# Minibinder variants against a DUF985 domain-containing protein

The target is a DUF985 domain-containing protein from leotiomyceta.

Target sequence: MYYHLLFVALLSLLLESSTARPLDLPDKADAKPDQSPSSKRSAQEIITQLNLIPNPERGWYSQTFEDPETINNRSASTAIYYLLEKGEVSYWHRVLDATELWHYYSGAPLRLSLSFDDGQPVRQPTLGPDIFDNQAPQIVIEKGQWQRAQSLGDWTLVGCTVAPGFTFGGFELAAEGWEPQG

Starting binder sequence: GLTPLEQTQNLLVEWQQELVQSAFDKGKITKADKKELEGMIQFLANAPFESAEELKASFDEIVAVVVRKLR

Folding the sequences together gives this model.
Amino acid sequence: MYYHLLFVALLSLLLESSTARPLDLPDKADAKPDQSPSSKRSAQEIITQLNLIPNPERGWYSQTFEDPETINNRSASTAIYYLLEKGEVSYWHRVLDATELWHYYSGAPLRLSLSFDDGQPVRQPTLGPDIFDNQAPQIVIEKGQWQRAQSLGDWTLVGCTVAPGFTFGGFELAAEGWEPQG
Amino acid sequence: GLTPLEQTQNLLVEWQQELVQSAFDKGKITKADKKELEGMIQFLANAPFESAEELKASFDEIVAVVVRKLR
């Protein structure tokens, strides 16, 4: 293609013309330290390092905390590591009887879809580290709020804390193909 | 005793039995569905697995069946 070759040649010329890179690029901003020590690791390396096991609902997890203090014979809180890989979209589910906090730890940002199935549009906040670019490193999921999660890259590692502690009595999966109203 | 993989397998069996029981208690699956799912879980409880990835793939299929049966 004639214009294809011309386009490549023009792009090369523009790159040479923009060799004023120190003036056009914020080199000082690019020098900011990358403080994400696990960001270059594969999902399998994270799984092995944290001794994660399969999560029956998709993904990988390890329970790191079960509060020995109880209220009405139920742990005051539980916490897990949770890792979701590319292509693993969690099922729509909800926890009817406890609040859940999601904390970003490492990897790609994660799309969290949230709904009360009440006719309002599904909220889709991004869990991630960039508080300056419409991400939140911490997201609260309310009792009865339907949730679904998807990593926006190769994997995302998060912490999930449930208070009072997780039990299956309050847990509900949605049927295949179900979507909340909104 | 049990290897780490066998311990993980037992934990997943318990988890999925609780998932199935909860779905039944809430009226989301029939008694026949519950029996079928429990049979599938029991089959996996007795199966030999060689890796955590193989274990995950097999148990993920049970959850997919649960989701297809929910009402």

All structures and binding changes described here are computed predictions, not experimental observations.

## Trial 1

Will the target be bound less tightly after the binder swaps Leu12→Ile and Leu70→Phe?

Yes, less tightly, the prediction says, so the starting design remains the current lead. In the binder's first helix, Leu12 rests against target Pro54 and Pro56, while Ile12 reaches only Pro56. In the binder's tail, Phe70 keeps leucine's contacts with target Leu173 and Ala175 and adds Ala174. Both swaps preserve hydrophobic character, which suggests a problem of shape, though either could be responsible.

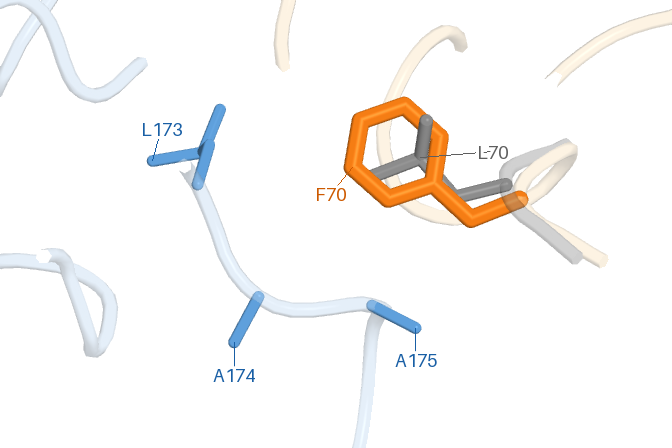
Leu70→Phe is shown with the old side chain in gray, the new one in orange, and target Leu173, Ala174 and Ala175 in blue. Dashes in these pictures mark polar contacts in a single prediction; only those that persist from model to model count as bonds in the text.

## Trial 2

What, is the predicted effect on binding of Glu18→Arg, Lys56→Ile, Val67→Asn and Leu70→Gln?

Negative, and strongly so. The variant cannot be placed reliably on the target, so only the old contacts offer clues. Binder Lys56, in the third helix, forms a salt bridge with target Glu88 that isoleucine cannot make. The other swaps reverse a charge beside target Phe168 and put polar groups where hydrophobic ones meet target Tyr91 and Leu173. Any of these could contribute.

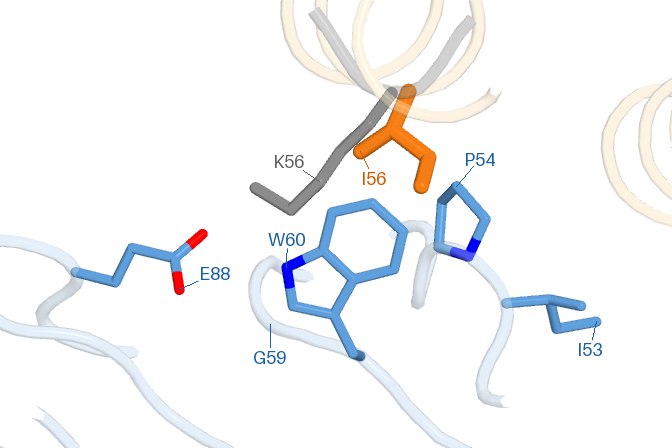
Lys56→Ile is overlaid on the current lead's pose, near target Pro54, Gly59, Trp60 and Glu88.

## Trial 3

Is binding lost with Leu12→Tyr?

Yes, predicted binding declines. Tyrosine keeps leucine's contact with target Pro54 but gives up Pro56. Elsewhere, binder Ser22 settles against target Phe168, and binder Val67 parts from target Ala175. Since this swap stands alone, a fair inference is that a large aromatic ring fits poorly beside these prolines.

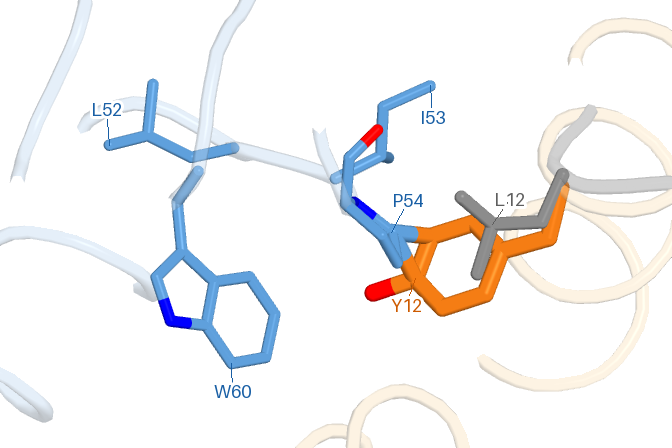
Leu12→Tyr appears with target Leu52, Ile53, Pro54 and Trp60.

## Trial 4

Do Leu12→Pro and Arg68→Val give the target a stronger partner than the current lead?

No, a far weaker one is predicted, with no dependable bound arrangement. Proline lacks the backbone hydrogen a helix needs and may distort the stretch facing target Pro54 and Pro56. Valine replaces a long, positive side chain that lies against the acidic target Glu176. The two possible costs cannot be separated.

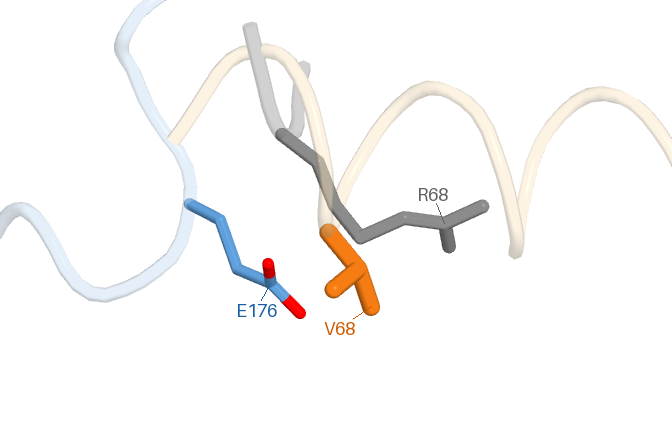
Arg68→Val is overlaid on the current lead's pose beside target Glu176.

## Trial 5

In which direction do Leu12→Phe, Val67→Tyr, Arg68→Asp and Leu70→Arg push binding?

Steeply downward in the prediction, and where the variant sits is uncertain. Judging from the old contacts, Asp68 would bring a like charge toward target Glu176, and Arg70 would set a charge against the nonpolar target Leu173 and Ala175. The rings at binder positions 12 and 67 may add crowding.

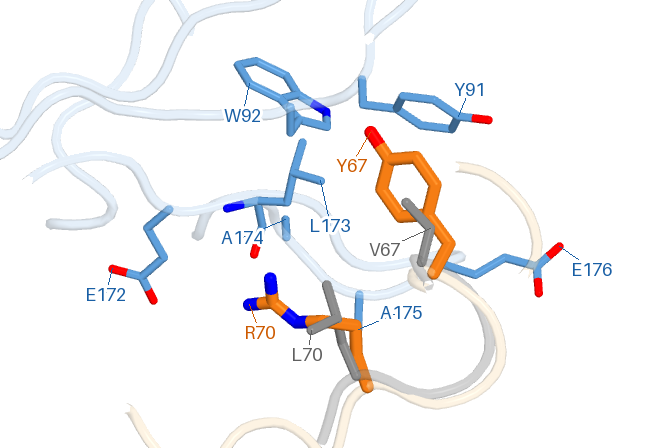
Val67→Tyr and Leu70→Arg are overlaid on the current lead's pose, with target Tyr91, Trp92 and Glu172 through Glu176.

## Trial 6

Will the target be held less tightly after Lys56→Gln?

Yes, far less tightly, as modelled. In the current lead, Lys56 lays its long side chain along target Pro54, Gly59 and Trp60 and pairs its positive tip with Glu88. Glutamine is shorter and neutral, and this swap alone leaves no convincing complex. The site probably needs lysine's charge, its reach, or both.

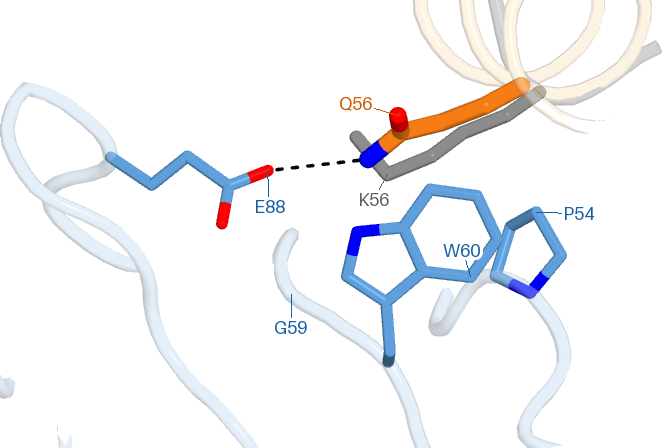
Lys56→Gln is shown among target Pro54, Gly59, Trp60 and Glu88.

## Trial 7

What effect is Val67→Tyr expected to have on binding?

Negative. Like valine, Tyr67 touches target Tyr91, Ala175 and Glu176 and shares a backbone hydrogen bond with Glu176. It also reaches target Ala174 and hydrogen-bonds to the backbone of Gly177, but the binder shifts on the target. The added contacts do not explain the decline; perhaps making room for the ring near the end of the third helix spoils the wider fit.

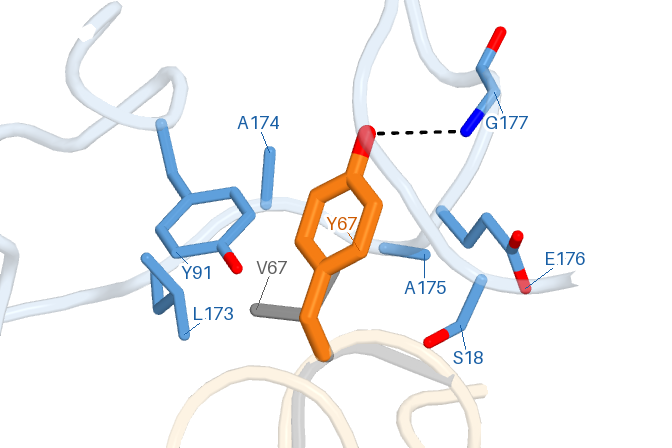
Val67→Tyr appears with target Tyr91 and Leu173 through Gly177.

## Trial 8

Is binding lost with Ser22→Trp and Lys56→Asn?

Yes, computed binding falls sharply, and the new contacts cannot be read with confidence. Binder Ser22, in the first helix, hydrogen-bonds to the backbone of target Phe168, a close approach that bulky tryptophan is unlikely to copy. Asn56 is short and cannot form the salt bridge to target Glu88. Given the glutamine result, that swap might suffice, so the tryptophan's own effect is unknown.

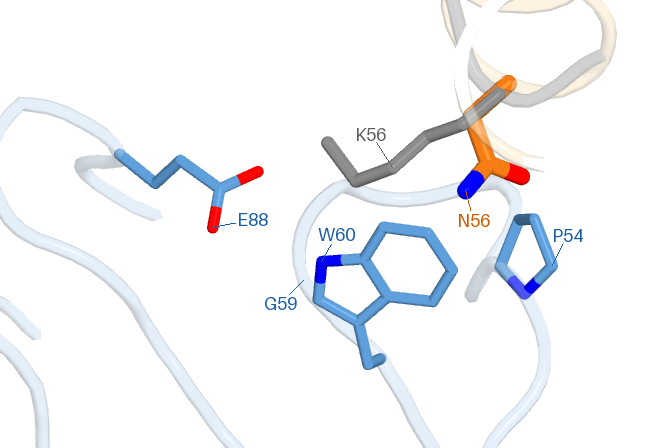
Lys56→Asn is overlaid on the current lead's pose beside target Pro54, Gly59, Trp60 and Glu88.

## Trial 9

Would Glu18→Val with Lys56→Leu give the target a stronger partner than the current lead?

No, a much weaker one is expected, with no clear docking position. Valine, a poor helix former, replaces a glutamate that leans on target Phe168. Leucine could in principle cover target Trp60 but offers Glu88 no charge. This hints that hydrophobicity is not enough at binder position 56, although the second swap clouds the comparison.

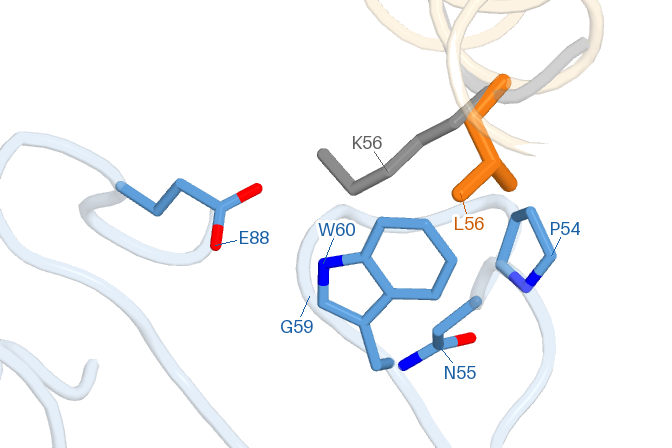
Lys56→Leu is overlaid on the current lead's pose with target Pro54, Asn55, Gly59, Trp60 and Glu88.

## Trial 10

In which direction do Trp15→Asp and Glu53→Gln push binding?

Upward, by prediction, and this variant becomes the current lead. In the first helix, Trp15 lies against target Pro56, Glu57 and Phe168. The much smaller Asp15 retains Phe168 and gains a hydrogen bond to target Tyr61. In the third helix, Gln53 does what glutamate does, hydrogen-bonding to target Gln44 and touching Trp60. Binder Leu11 and Ser22 also nestle against target Ile53 and Phe168, respectively.

A carboxylate suits a tyrosine hydroxyl, so the new bond is a plausible source of the gain, but neither swap is tested alone.

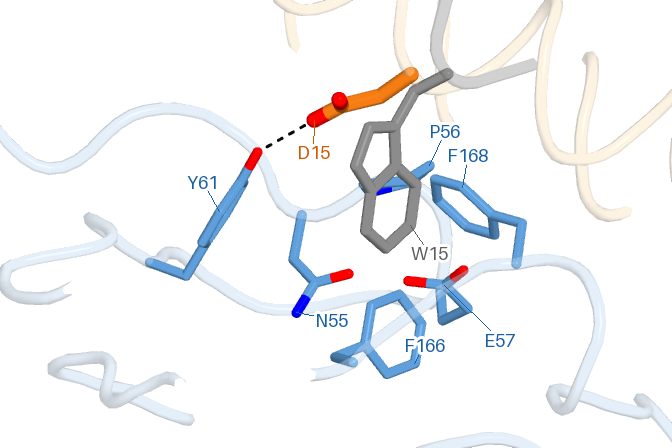
Trp15→Asp is shown with target Pro56, Glu57, Tyr61 and Phe168.

## Trial 11

Will the target be bound less tightly after Leu12→Pro, Lys28→Gln, Gln53→Leu and Val63→Lys?

Yes, much less tightly in the prediction, which yields no trustworthy placement. Proline again threatens the first helix. Gln28 cannot keep lysine's salt bridge to target Glu172, and Leu53 has no side-chain group to hydrogen-bond with target Gln44. Lys63 puts a charge where valine meets target Pro56 and Tyr91. No single swap can be blamed.

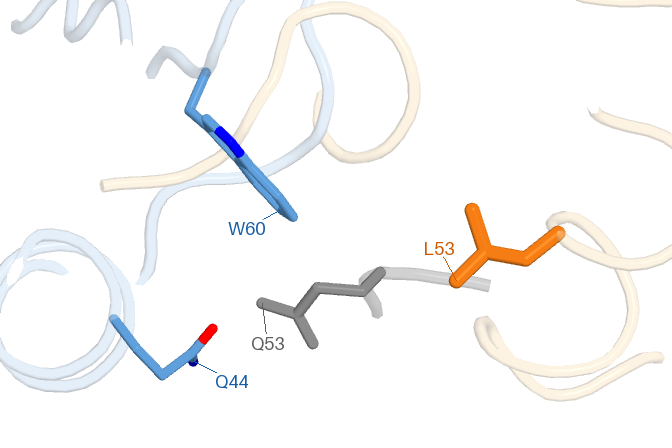
Gln53→Leu is overlaid on the current lead's pose near target Gln44 and Trp60.

## Trial 12

What is the modelled effect of Lys28→Ala and Ala52→Tyr on binding?

Neutral, so neither swap is kept. Ala28, in a binder loop, loses the salt bridge to target Glu172, and Tyr52 only grazes target Trp60, against which alanine sits. Binder Phe59 gains contact with target Pro54, Asn55 and Pro56, while binder Leu11 leaves target Ile53. Either this salt bridge matters little or the gains offset its loss.

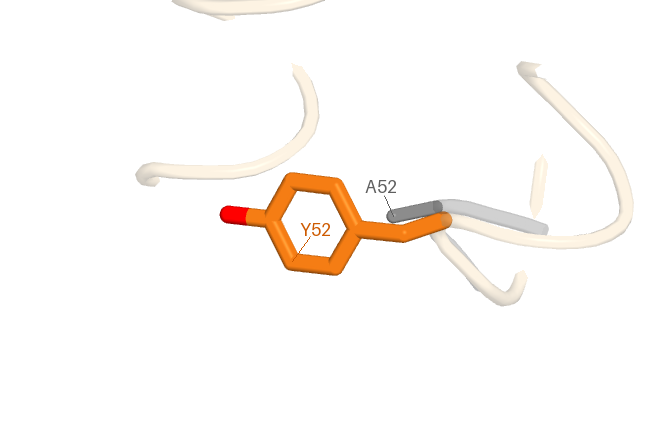
Ala52→Tyr is shown with no target residue near enough to be drawn.

## Trial 13

Is binding lost with Leu11→Pro, Ser22→Asp, Ala64→Leu and Leu70→Val?

Yes, predicted binding drops heavily, leaving the bound geometry unresolved. Proline replaces a helical leucine that touches target Ile53, and aspartate may not reproduce serine's hydrogen bond to the backbone of target Phe168. Leu64 adds bulk where alanine just brushes target Tyr91, while Val70 has less reach toward target Leu173 and Ala175. Helix damage is a likely contributor, but it is not isolated.

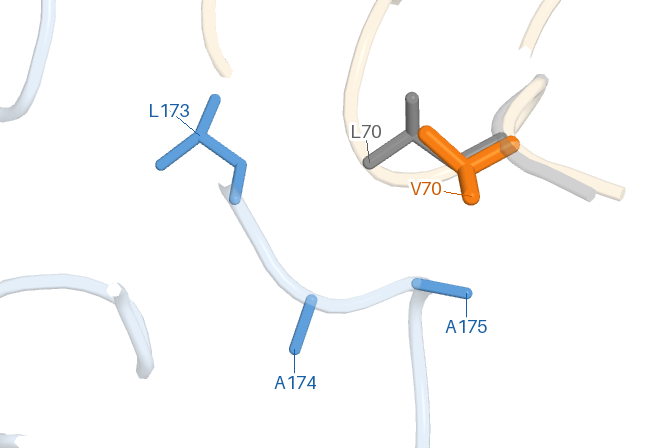
Leu70→Val is overlaid on the current lead's pose beside target Leu173, Ala174 and Ala175.

## Trial 14

Do Gln16→Trp and Leu19→Ile offer the target a stronger partner than the current lead?

No, a far weaker one, as computed. Gln16 has no lasting contact in the current lead, whereas Trp16 meets target Pro56. Ile19 also reaches that proline while keeping leucine's contacts with target Phe168 and Phe171. However, binder Ser22 loses both its hydrogen bond and its packing with target Phe168, and binder Val63 loses target Pro56. The new contacts may come at the price of displacing more useful ones.

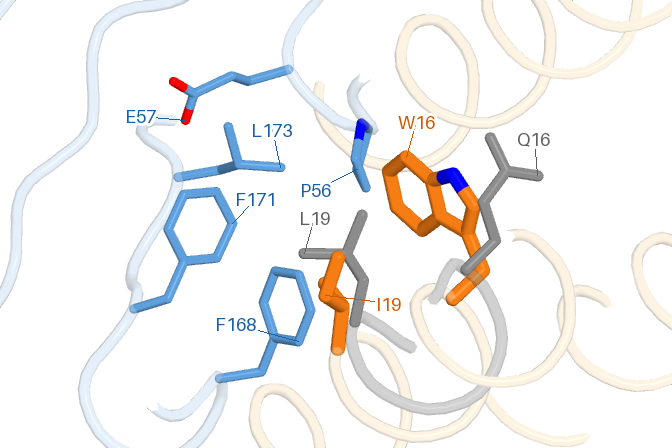
Gln16→Trp and Leu19→Ile appear with target Pro56, Glu57, Phe168, Phe171 and Leu173.

## Trial 15

Which way does Thr8→Arg push binding?

Upward, according to the prediction, and the swap joins the current lead. Early in the first helix, Thr8 touches only target Ile53. Arginine keeps that contact and extends to target Asn51, lying against it and forming a hydrogen bond, although binder Leu11 slips off target Ile53. The gain belongs to this lone swap, probably because a long side chain with a polar tip reaches partners that threonine cannot.

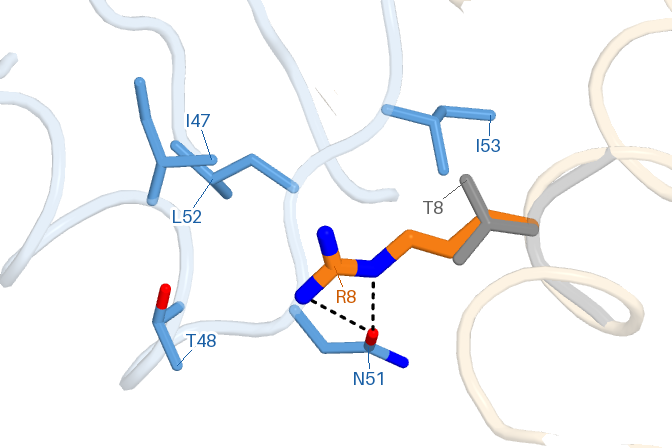
Thr8→Arg is shown with target Ile47, Thr48, Asn51, Leu52 and Ile53.

## Trial 16

Will the target be held less tightly after Arg8→Lys and Val63→Met?

No, more tightly, as modelled, and both swaps pass into the current lead. Lys8 still lies along target Asn51 and Ile53, but its hydrogen bond goes to the backbone of Leu52 instead of to Asn51. In the third helix, Met63 keeps valine's contact with target Pro56 and gives up Tyr91.

Binder Leu11 and Leu19 pick up target Ile53 and Pro56, respectively, while binder Ser22 and Val67 lose packing against target Phe168 and Ala175. These mixed changes do not clearly explain the gain.

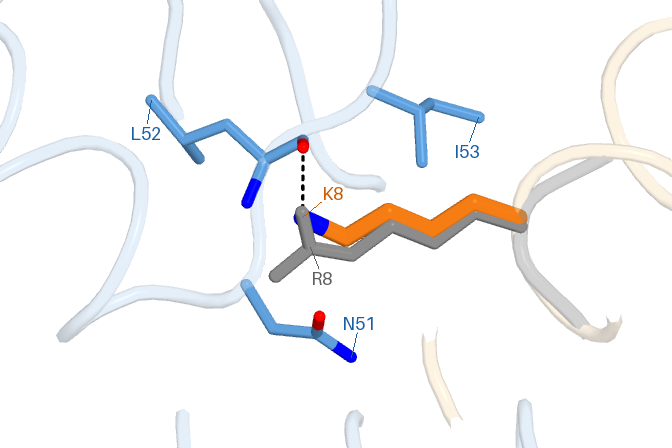
Arg8→Lys appears beside target Asn51, Leu52 and Ile53.

## Trial 17

What, is the predicted effect on binding of Lys8→Arg, Leu12→Ala, Phe59→His and Leu70→Ile?

Positive, and all four swaps are kept. Arg8 preserves lysine's contacts, including the hydrogen bond to the backbone of target Leu52. Ala12 scarcely reaches target Ile53 and Pro54, which leucine covers. His59 takes over phenylalanine's place along target Pro54, Asn55 and Pro56, and Ile70 still meets target Leu173 and Ala175.

Binder Leu55 now touches target Pro54, while binder Leu11 leaves target Ile53. A smaller residue at binder position 12 may let the helices seat better, but the credit cannot be assigned.

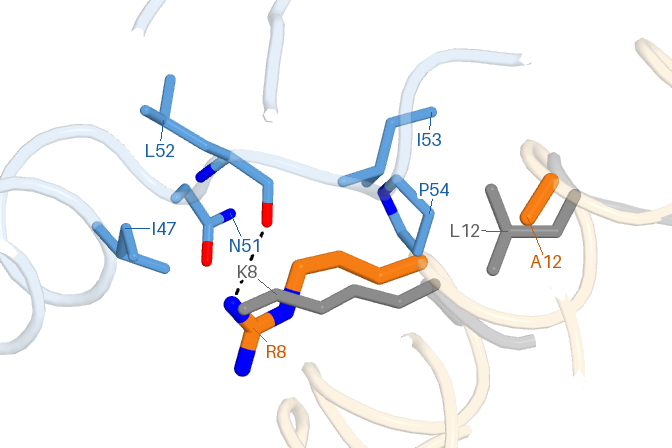
Lys8→Arg and Leu12→Ala are shown with target Ile47, Asn51, Leu52, Ile53 and Pro54.

## The best design and what the target wants

The variant from trial 17 is the best overall and is predicted to bind far better than the start. It carries Thr8→Arg, Leu12→Ala, Trp15→Asp, Glu53→Gln, Phe59→His, Val63→Met and Leu70→Ile.

Final binder sequence: GLTPLEQRQNLAVEDQQELVQSAFDKGKITKADKKELEGMIQFLANAPFESAQELKASHDEIMAVVVRKIR

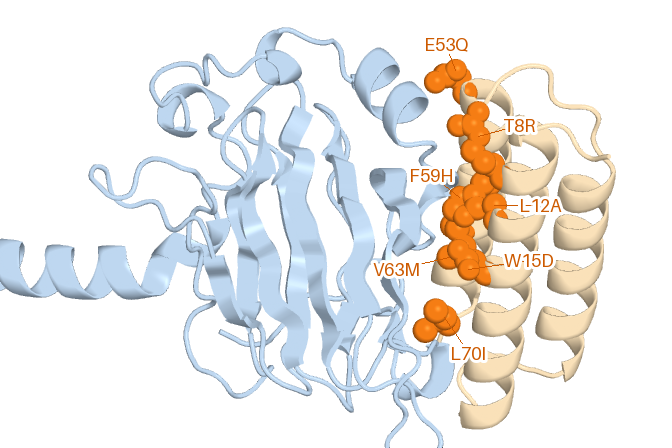
The final complex has the target in pale blue and the binder in pale orange, with side chains that differ from the start as orange spheres.

The predictions most clearly favor long, positive side chains at two binder positions. Lys56 spans target Pro54, Gly59 and Trp60 and pairs with Glu88, and every variant lacking it fares far worse. At binder position 8, arginine or lysine lies along target Asn51 and Ile53 and supplies a hydrogen bond.

Around target Phe168, the favored designs combine a hydrophobic binder Leu19 with hydrogen bonds from Ser22 and Lys26 to the target backbone, and from Asp15 to target Tyr61. Binder Leu55, His59 and Met63 cover the target's Pro54 to Pro56 stretch, and binder Gln53 hydrogen-bonds to target Gln44. Modest aliphatic side chains, Val67 and leucine or isoleucine at 70, suit the target patch of Tyr91 and Leu173 to Glu176. These preferences are less certain, since most rest on grouped swaps or unchanged contacts.

The predictions disfavor tyrosine at binder positions 12 and 67, neutral replacements for Lys56 and, on evidence from grouped swaps, proline in the first helix. They give little reason to add bulk merely to touch more of the target, especially when it disturbs contacts already in place.